Substitutions in a minibinder against a Paenibacillus exo-alpha-sialidase

The target was an exo-alpha-sialidase from an unclassified Paenibacillus, possibly a single domain of it.

Target sequence: MYATWNDARAGYTDVLLSESPDGLLWSDPISITGAPPGTQNFFPSITVSPFAGTIRVIYYSNRIDGFLLDVFVAESFDGGASFSNRRITTTSFNPNGNSPVPTVLIGDYITAATFAPDNLAAVWMATTPPTGKLDVYYGT

Starting binder sequence: GEETYDLPDGDQLTVELEGDSASELQSAPPSFPDPDTGDWTVFVMVEDEDGNTLTFFQALFDADEEVEEREFEYEDVTITVRLRRR

A model of the two together, with the target as the first chain:
Amino acid sequence: MYATWNDARAGYTDVLLSESPDGLLWSDPISITGAPPGTQNFFPSITVSPFAGTIRVIYYSNRIDGFLLDVFVAESFDGGASFSNRRITTTSFNPNGNSPVPTVLIGDYITAATFAPDNLAAVWMATTPPTGKLDVYYGT
Amino acid sequence: GEETYDLPDGDQLTVELEGDSASELQSAPPSFPDPDTGDWTVFVMVEDEDGNTLTFFQALFDADEEVEEREFEYEDVTITVRLRRR
Repeated sequence: MYATWNDARAGYTDVLLSESPDGLLWSDPISITGAPPGTQNFFPSITVSPFAGTIRVIYYSNRIDGFLLDVFVAESFDGGASFSNRRITTTSFNPNGNSPVPTVLIGDYITAATFAPDNLAAVWMATTPPTGKLDVYYGT
Repeated sequence: GEETYDLPDGDQLTVELEGDSASELQSAPPSFPDPDTGDWTVFVMVEDEDGNTLTFFQALFDADEEVEEREFEYEDVTITVRLRRR
């Protein structure tokens, strides 16, 4: 059983993970993003492979650009002992769109699932250049 | 309760929670500026004591205003978010 959440204790918003076999005793939280200090990492979504046990957490991050957002996945192939992170998005996006008229809200509609044999399916909302309109995106 | 965050550019973000249940909640406001306009995007995450996100709000603060406020509600708690430019 795993829990992920946003954490600001390090002076930045980060994604933490904790594990509990029984839902009663939880391991000490660990940071899974490895993101540079000063980056914002938020809205995590977790999936655990029923096939290989791989832990995957996707999240929004400004770690590439500092302003524009991307979606990353933190992956653990060793039961949560270590994580590697890879970019799912190929183009960073503006969370506010690029319209001079308000308001594009990305929301927390980001989700991950696992398919056989050990594949990620990620869905998220992001703004689409050049219009800046909000659309649904898919990635692996 | 009230928390104040110093932003990298010297601006200040304040999040205040008021209401009967406010002491049971906390906030985590990831924020970042648009370098072209200077507007700030703020995601105001409302969390329980364990850090679980209960709800969130997205706000855009205009670069042309020295002080701006947004007010949100979650159950019996009012969340006031204020950006003061310095």

All structures and effects on binding were predicted rather than measured, and may be mistaken.

The first mutant, S31Q, P35L and T41N, scored below the starting sequence. Originally, the binder's strand residues Ser31 (through its backbone) and Thr41 hydrogen-bonded to target Gln40 and Asn96, respectively, while loop residue Pro35 lay against target Phe67. The mutant could not be placed reliably, leaving the cause unclear.

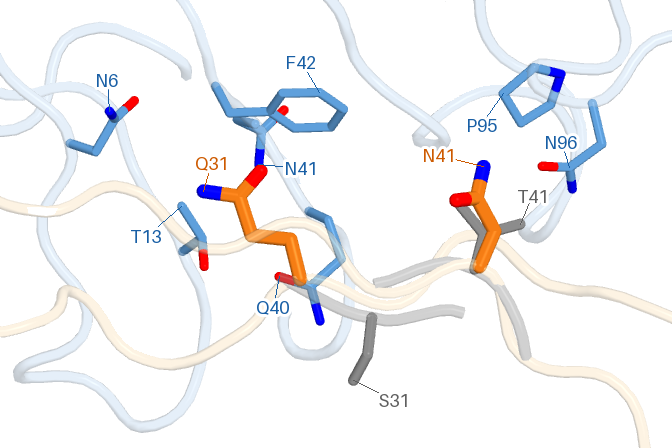
S31Q and T41N overlaid on the earlier pose near target Gln40 and Asn96, with old side chains gray, new ones orange and target residues blue. In every panel, a dashed line is a polar contact in that particular model; the text goes by what most predictions agree on, which may be fewer bonds.

M45I with T53Q outperformed the starting sequence in silico, and this mutant became the parent sequence. On strand 5, Ile45 kept methionine's contacts with target Asn6, Phe42 and Phe43. Loop residue 53, which had only grazed target Asn6, now reached target Phe43 and hydrogen-bonded to Asp108, plausibly because glutamine is longer. Binder Glu47 also gained a bond to the target Asn6 backbone.

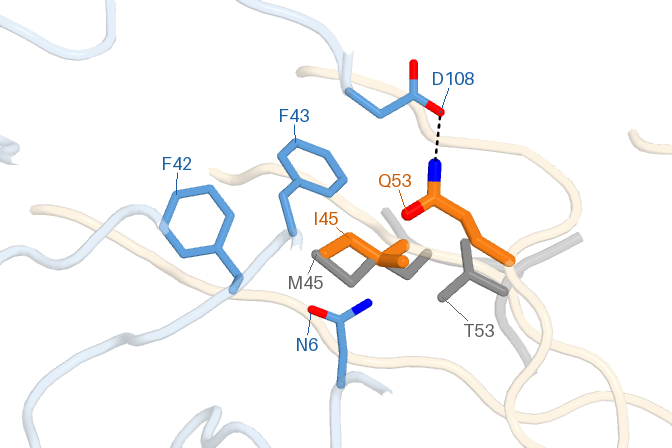
M45I and T53Q with target Asn6, Phe42, Phe43 and Asp108.

Combining F32E, P33A and E47A gave a mutant far inferior by the score, with no dependable pose. On strand 4, Phe32 had contacted target Gln40, Phe42, Asn62, Phe67 and Leu69, whereas Pro33 was peripheral. A charge in that largely hydrophobic patch was probably costly, and alanine could not reproduce Glu47's side-chain hydrogen bonding to target Asn6.

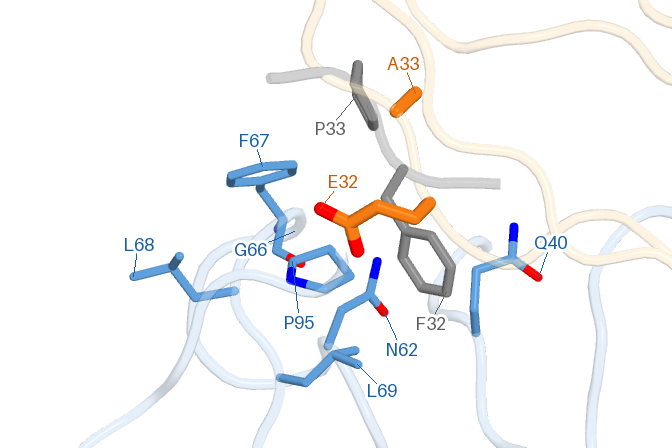
F32E and P33A overlaid on the earlier pose near target Gln40, Phe67 and Leu69.

E47Q alone scored above the parent sequence and was retained. The strand 5 glutamine made the same hydrogen bonds to target Asn6 and its backbone, and binder Ala28 gained contact with that residue. A neutral amide, able to both donate and accept hydrogen bonds, may have suited the site better than a carboxylate.

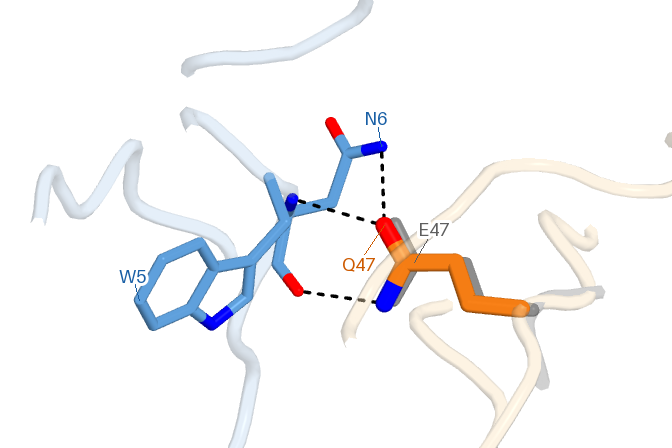
E47Q with target Trp5 and Asn6.

The mutant carrying S27T, P33R and L60F was superior by the score, and all three were carried forward. Strand residues 27 and 33 remained at the fringe, near target Ala8 and Phe67. On strand 6, the larger Phe60 rested against target Asn96, which leucine had hardly reached. This was the clearest change, although its effect was not isolated.

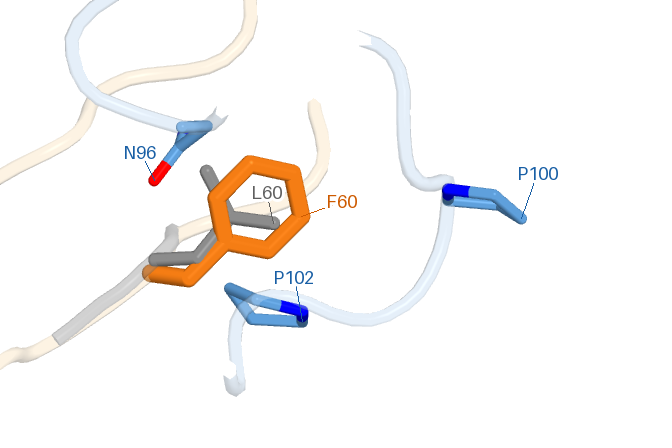
L60F with target Asn96, Pro100 and Pro102.

F56M scored about level with the parent sequence and was not adopted. The strand 6 methionine kept target Phe43 and Gly107 and traded Asp108 for Leu105, suggesting that a ring was dispensable here.

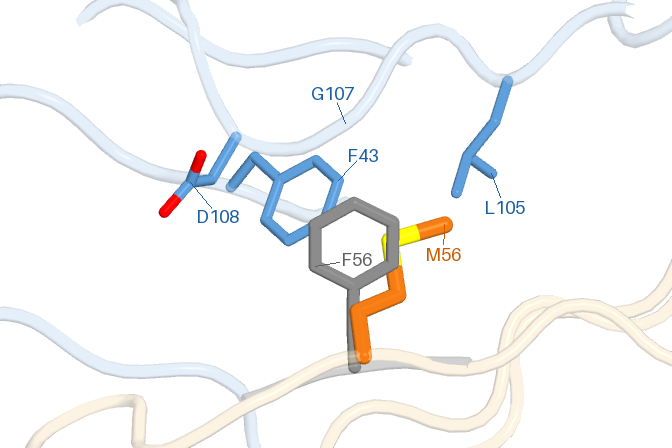
F56M with target Phe43, Leu105, Gly107 and Asp108.

Together, P29V, F32H and F43Y underperformed badly in silico. Loop residue 29 stayed marginal, and His32 lost contact with target Pro95. On strand 5, Tyr43 added target Phe43 and Leu105 to its neighbors Phe42 and Ile106, while binder Gln58 lost a hydrogen bond to target Asn96. Both new rings may have been too polar for their hydrophobic surroundings.

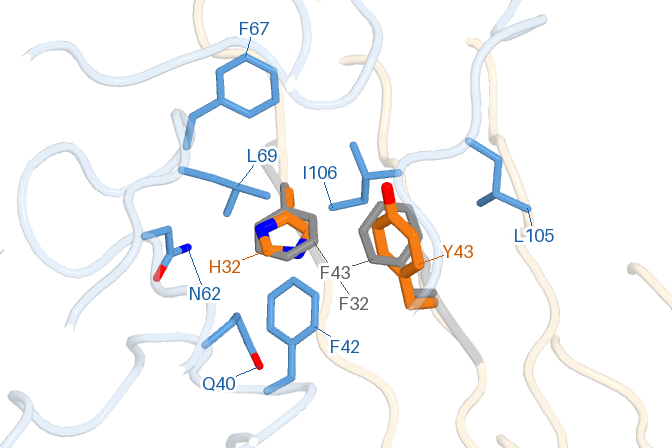
F32H and F43Y with target Phe42, Phe67, Leu69 and Ile106.

F43I, Q47F and F56V scored far below the parent sequence. Binder Ile43 exchanged target Ile106 for Phe43, and Val56 retained only target Phe43. Phe47 still touched target Asn6 but made no hydrogen bonds, and binder Ala28 and Ile45 lost that residue. Weakened contacts around Asn6 were one likely cause.

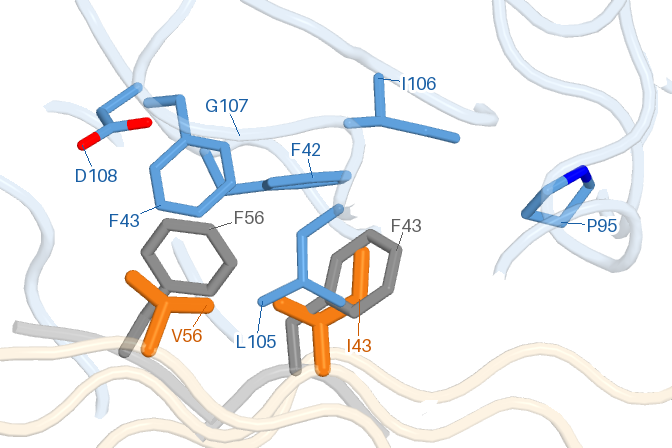
F56V and F43I with target Phe42, Phe43, Ile106 and Gly107.

A mutant with I45W, Q47L and F56K was inferior by the score. Trp45 extended to target Thr13 and Pro44, and Lys56 hydrogen-bonded to the target Gly107 backbone. Leu47, however, gave up the hydrogen bonds to target Asn6, a loss the added contacts apparently did not offset.

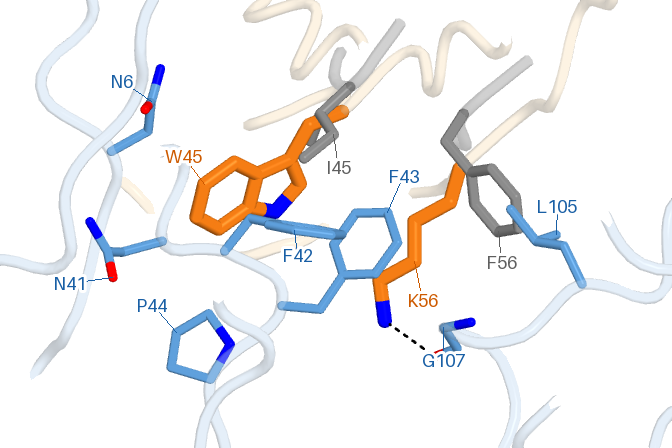
I45W and F56K with target Asn6, Phe43, Pro44 and Gly107.

With P30V, F56H and Q58M, the binder underperformed by a wide margin in silico. Val30 kept the loop proline's contacts with target Thr13, Gln40 and Phe42, and His56 added a bond to the target Ile106 backbone. On strand 6, Met58 replaced the hydrogen bond to target Asn96 with nonpolar contacts to Pro102 and Leu105. Losing that bond or proline's rigidity may have mattered, but the contacts alone did not explain so large a drop.

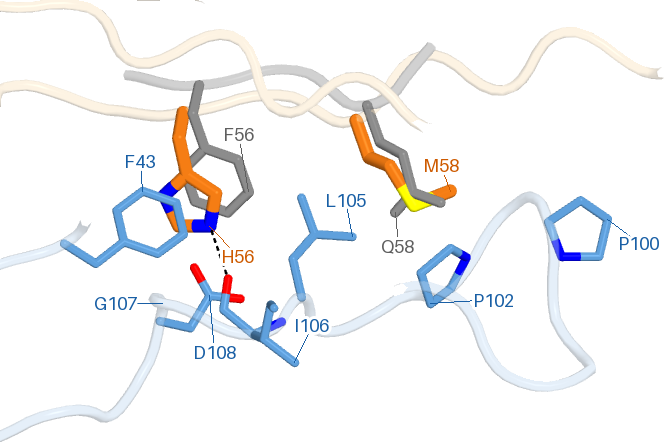
F56H and Q58M with target Phe43, Pro102, Leu105 and Ile106.

A28L, G51D and Q58D together scored well below the parent sequence. On strand 3, Leu28 spread from target Asn6 onto Asp7 and Ala8. Loop residue Asp51 touched target Trp5 more closely than glycine had, but came near Asp7, probably causing repulsion. The shorter Asp58 lost the bond to target Asn96.

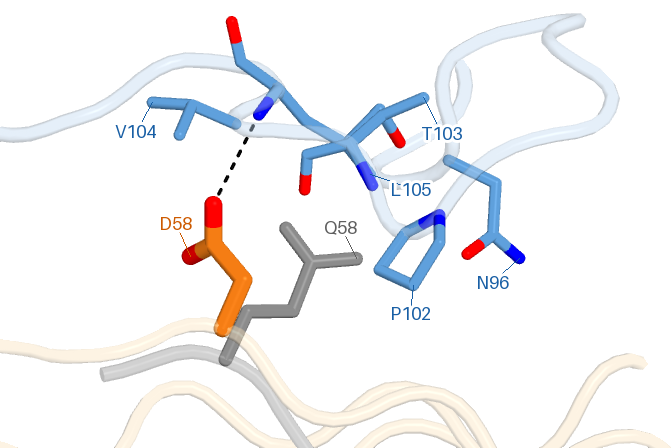
Q58D with target Asn96, Val104 and Leu105.

F32L, N52A and F56N outperformed the parent sequence in silico and were all kept. Leu32 held phenylalanine's partners except target Phe42, preserving a hydrophobic contact with Phe67, Leu69 and Pro95. Loop residue 52 had no consistent partner before or after, and Asn56 touched only target Phe43. These reduced contacts did not account for the gain.

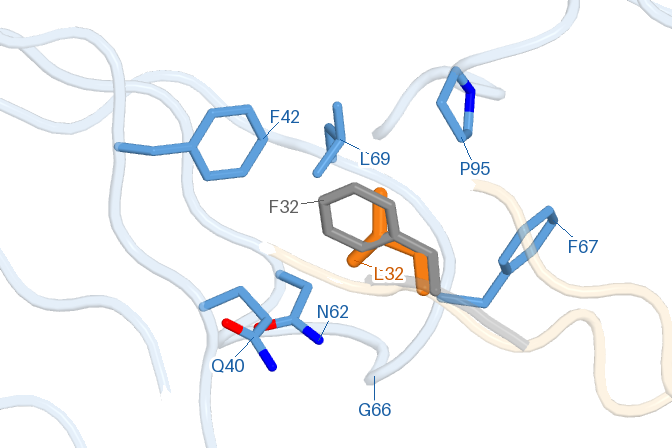
F32L with target Phe42, Phe67, Leu69 and Pro95.

The combination of P29H, R33Y and D34Y was greatly inferior by the score. His29 settled against target Ala8, Tyr33 stayed peripheral, and Tyr34 on strand 4 added target Pro100 to its Phe67 contact. Binder Tyr5 lost target Ala8 and Gly11, and Leu32 lost Pro95, so the bulky rings may have shifted the binder.

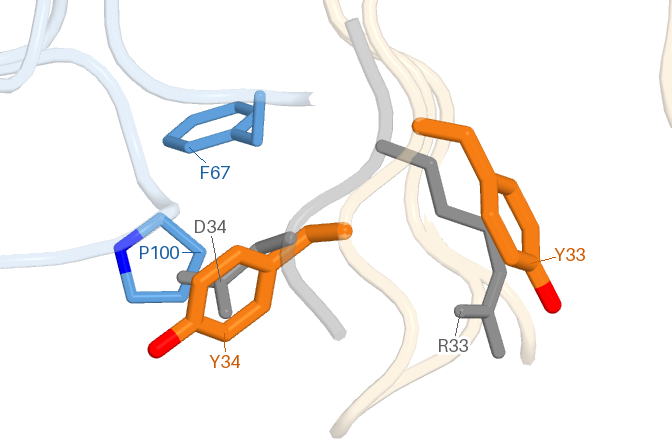
D34Y and R33Y with target Phe67 and Pro100.

A28H, P30L and F43M also scored far below the parent sequence. His28 lost target Asn6, Leu30 lost Gln40, and Met43 kept Phe42 and Ile106 but lost target Phe43 and Pro95. Binder Ile45 lost target Phe42 as well, suggesting a looser fit around the target's aromatic pair.

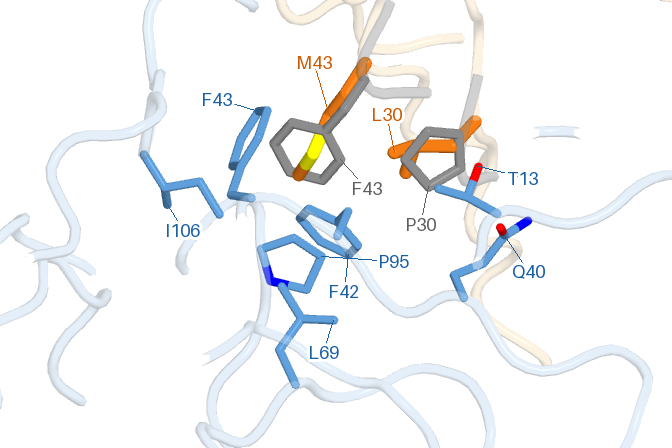
F43M and P30L with target Gln40, Phe42, Phe43 and Pro95.

N56Y was roughly equal to the parent sequence by the score, so asparagine stayed. Tyrosine added target Leu105, Gly107 and Asp108 to the Phe43 contact, yet covering this surface brought no evident benefit.

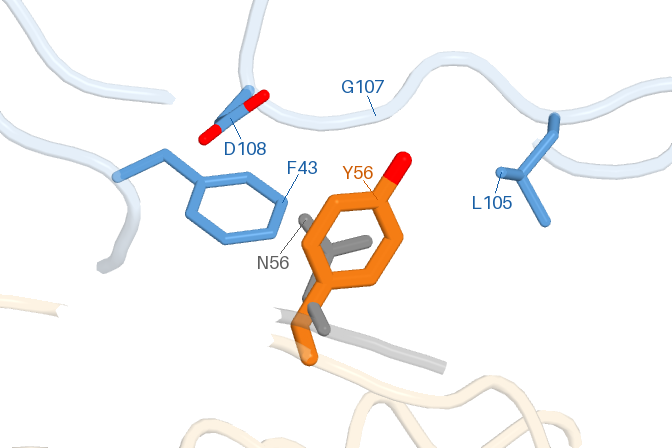
N56Y with target Phe43, Leu105, Gly107 and Asp108.

L32F with Q47Y underperformed severely in silico. Phe32 regained target Phe42. Tyr47 kept one hydrogen bond to target Asn6 but lost the bond to its backbone, and binder Ile45 lost contact with Asn6. Because earlier parent sequences had tolerated Phe32, Tyr47 was the likelier cause.

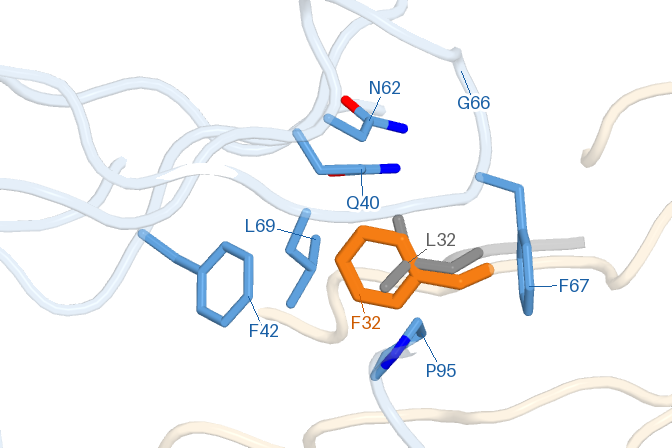
L32F with target Phe42, Phe67, Leu69 and Pro95.

The best design carried S27T, F32L, P33R, M45I, E47Q, N52A, T53Q, F56N and L60F. It scored far above the starting sequence and had a confidently predicted interface.

Final binder sequence: GEETYDLPDGDQLTVELEGDSASELQTAPPSLRDPDTGDWTVFVIVQDEDGAQLTNFQAFFDADEEVEEREFEYEDVTITVRLRRR

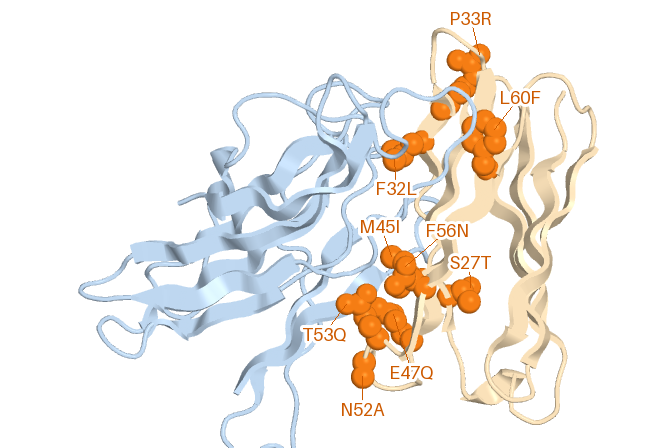
The final complex, with the target pale blue, the binder pale orange and side chains differing from the start as orange spheres.

Overall, the predictions favored a hydrophobic center flanked by neutral hydrogen-bonding groups. At binder position 32, leucine or phenylalanine suited the patch around target Phe67, Leu69 and Pro95. Binder Pro30, Phe43 and Ile45 covered target Phe42, with the latter two also meeting target Phe43. Glutamine was preferred at binder position 47, bonding to target Asn6 and its backbone, while binder Thr41 and Gln58 bonded to target Asn96. Position 56 was permissive, and extra contacts there earned little.

The predictions disfavored mutants with polar or charged residues at binder position 32, replacements for binder Pro30, Phe43 or Gln58, nonpolar or aromatic residues at 47, bulky residues at 28, or an acid near target Asp7. Each of these came with other substitutions, so their individual costs remained uncertain.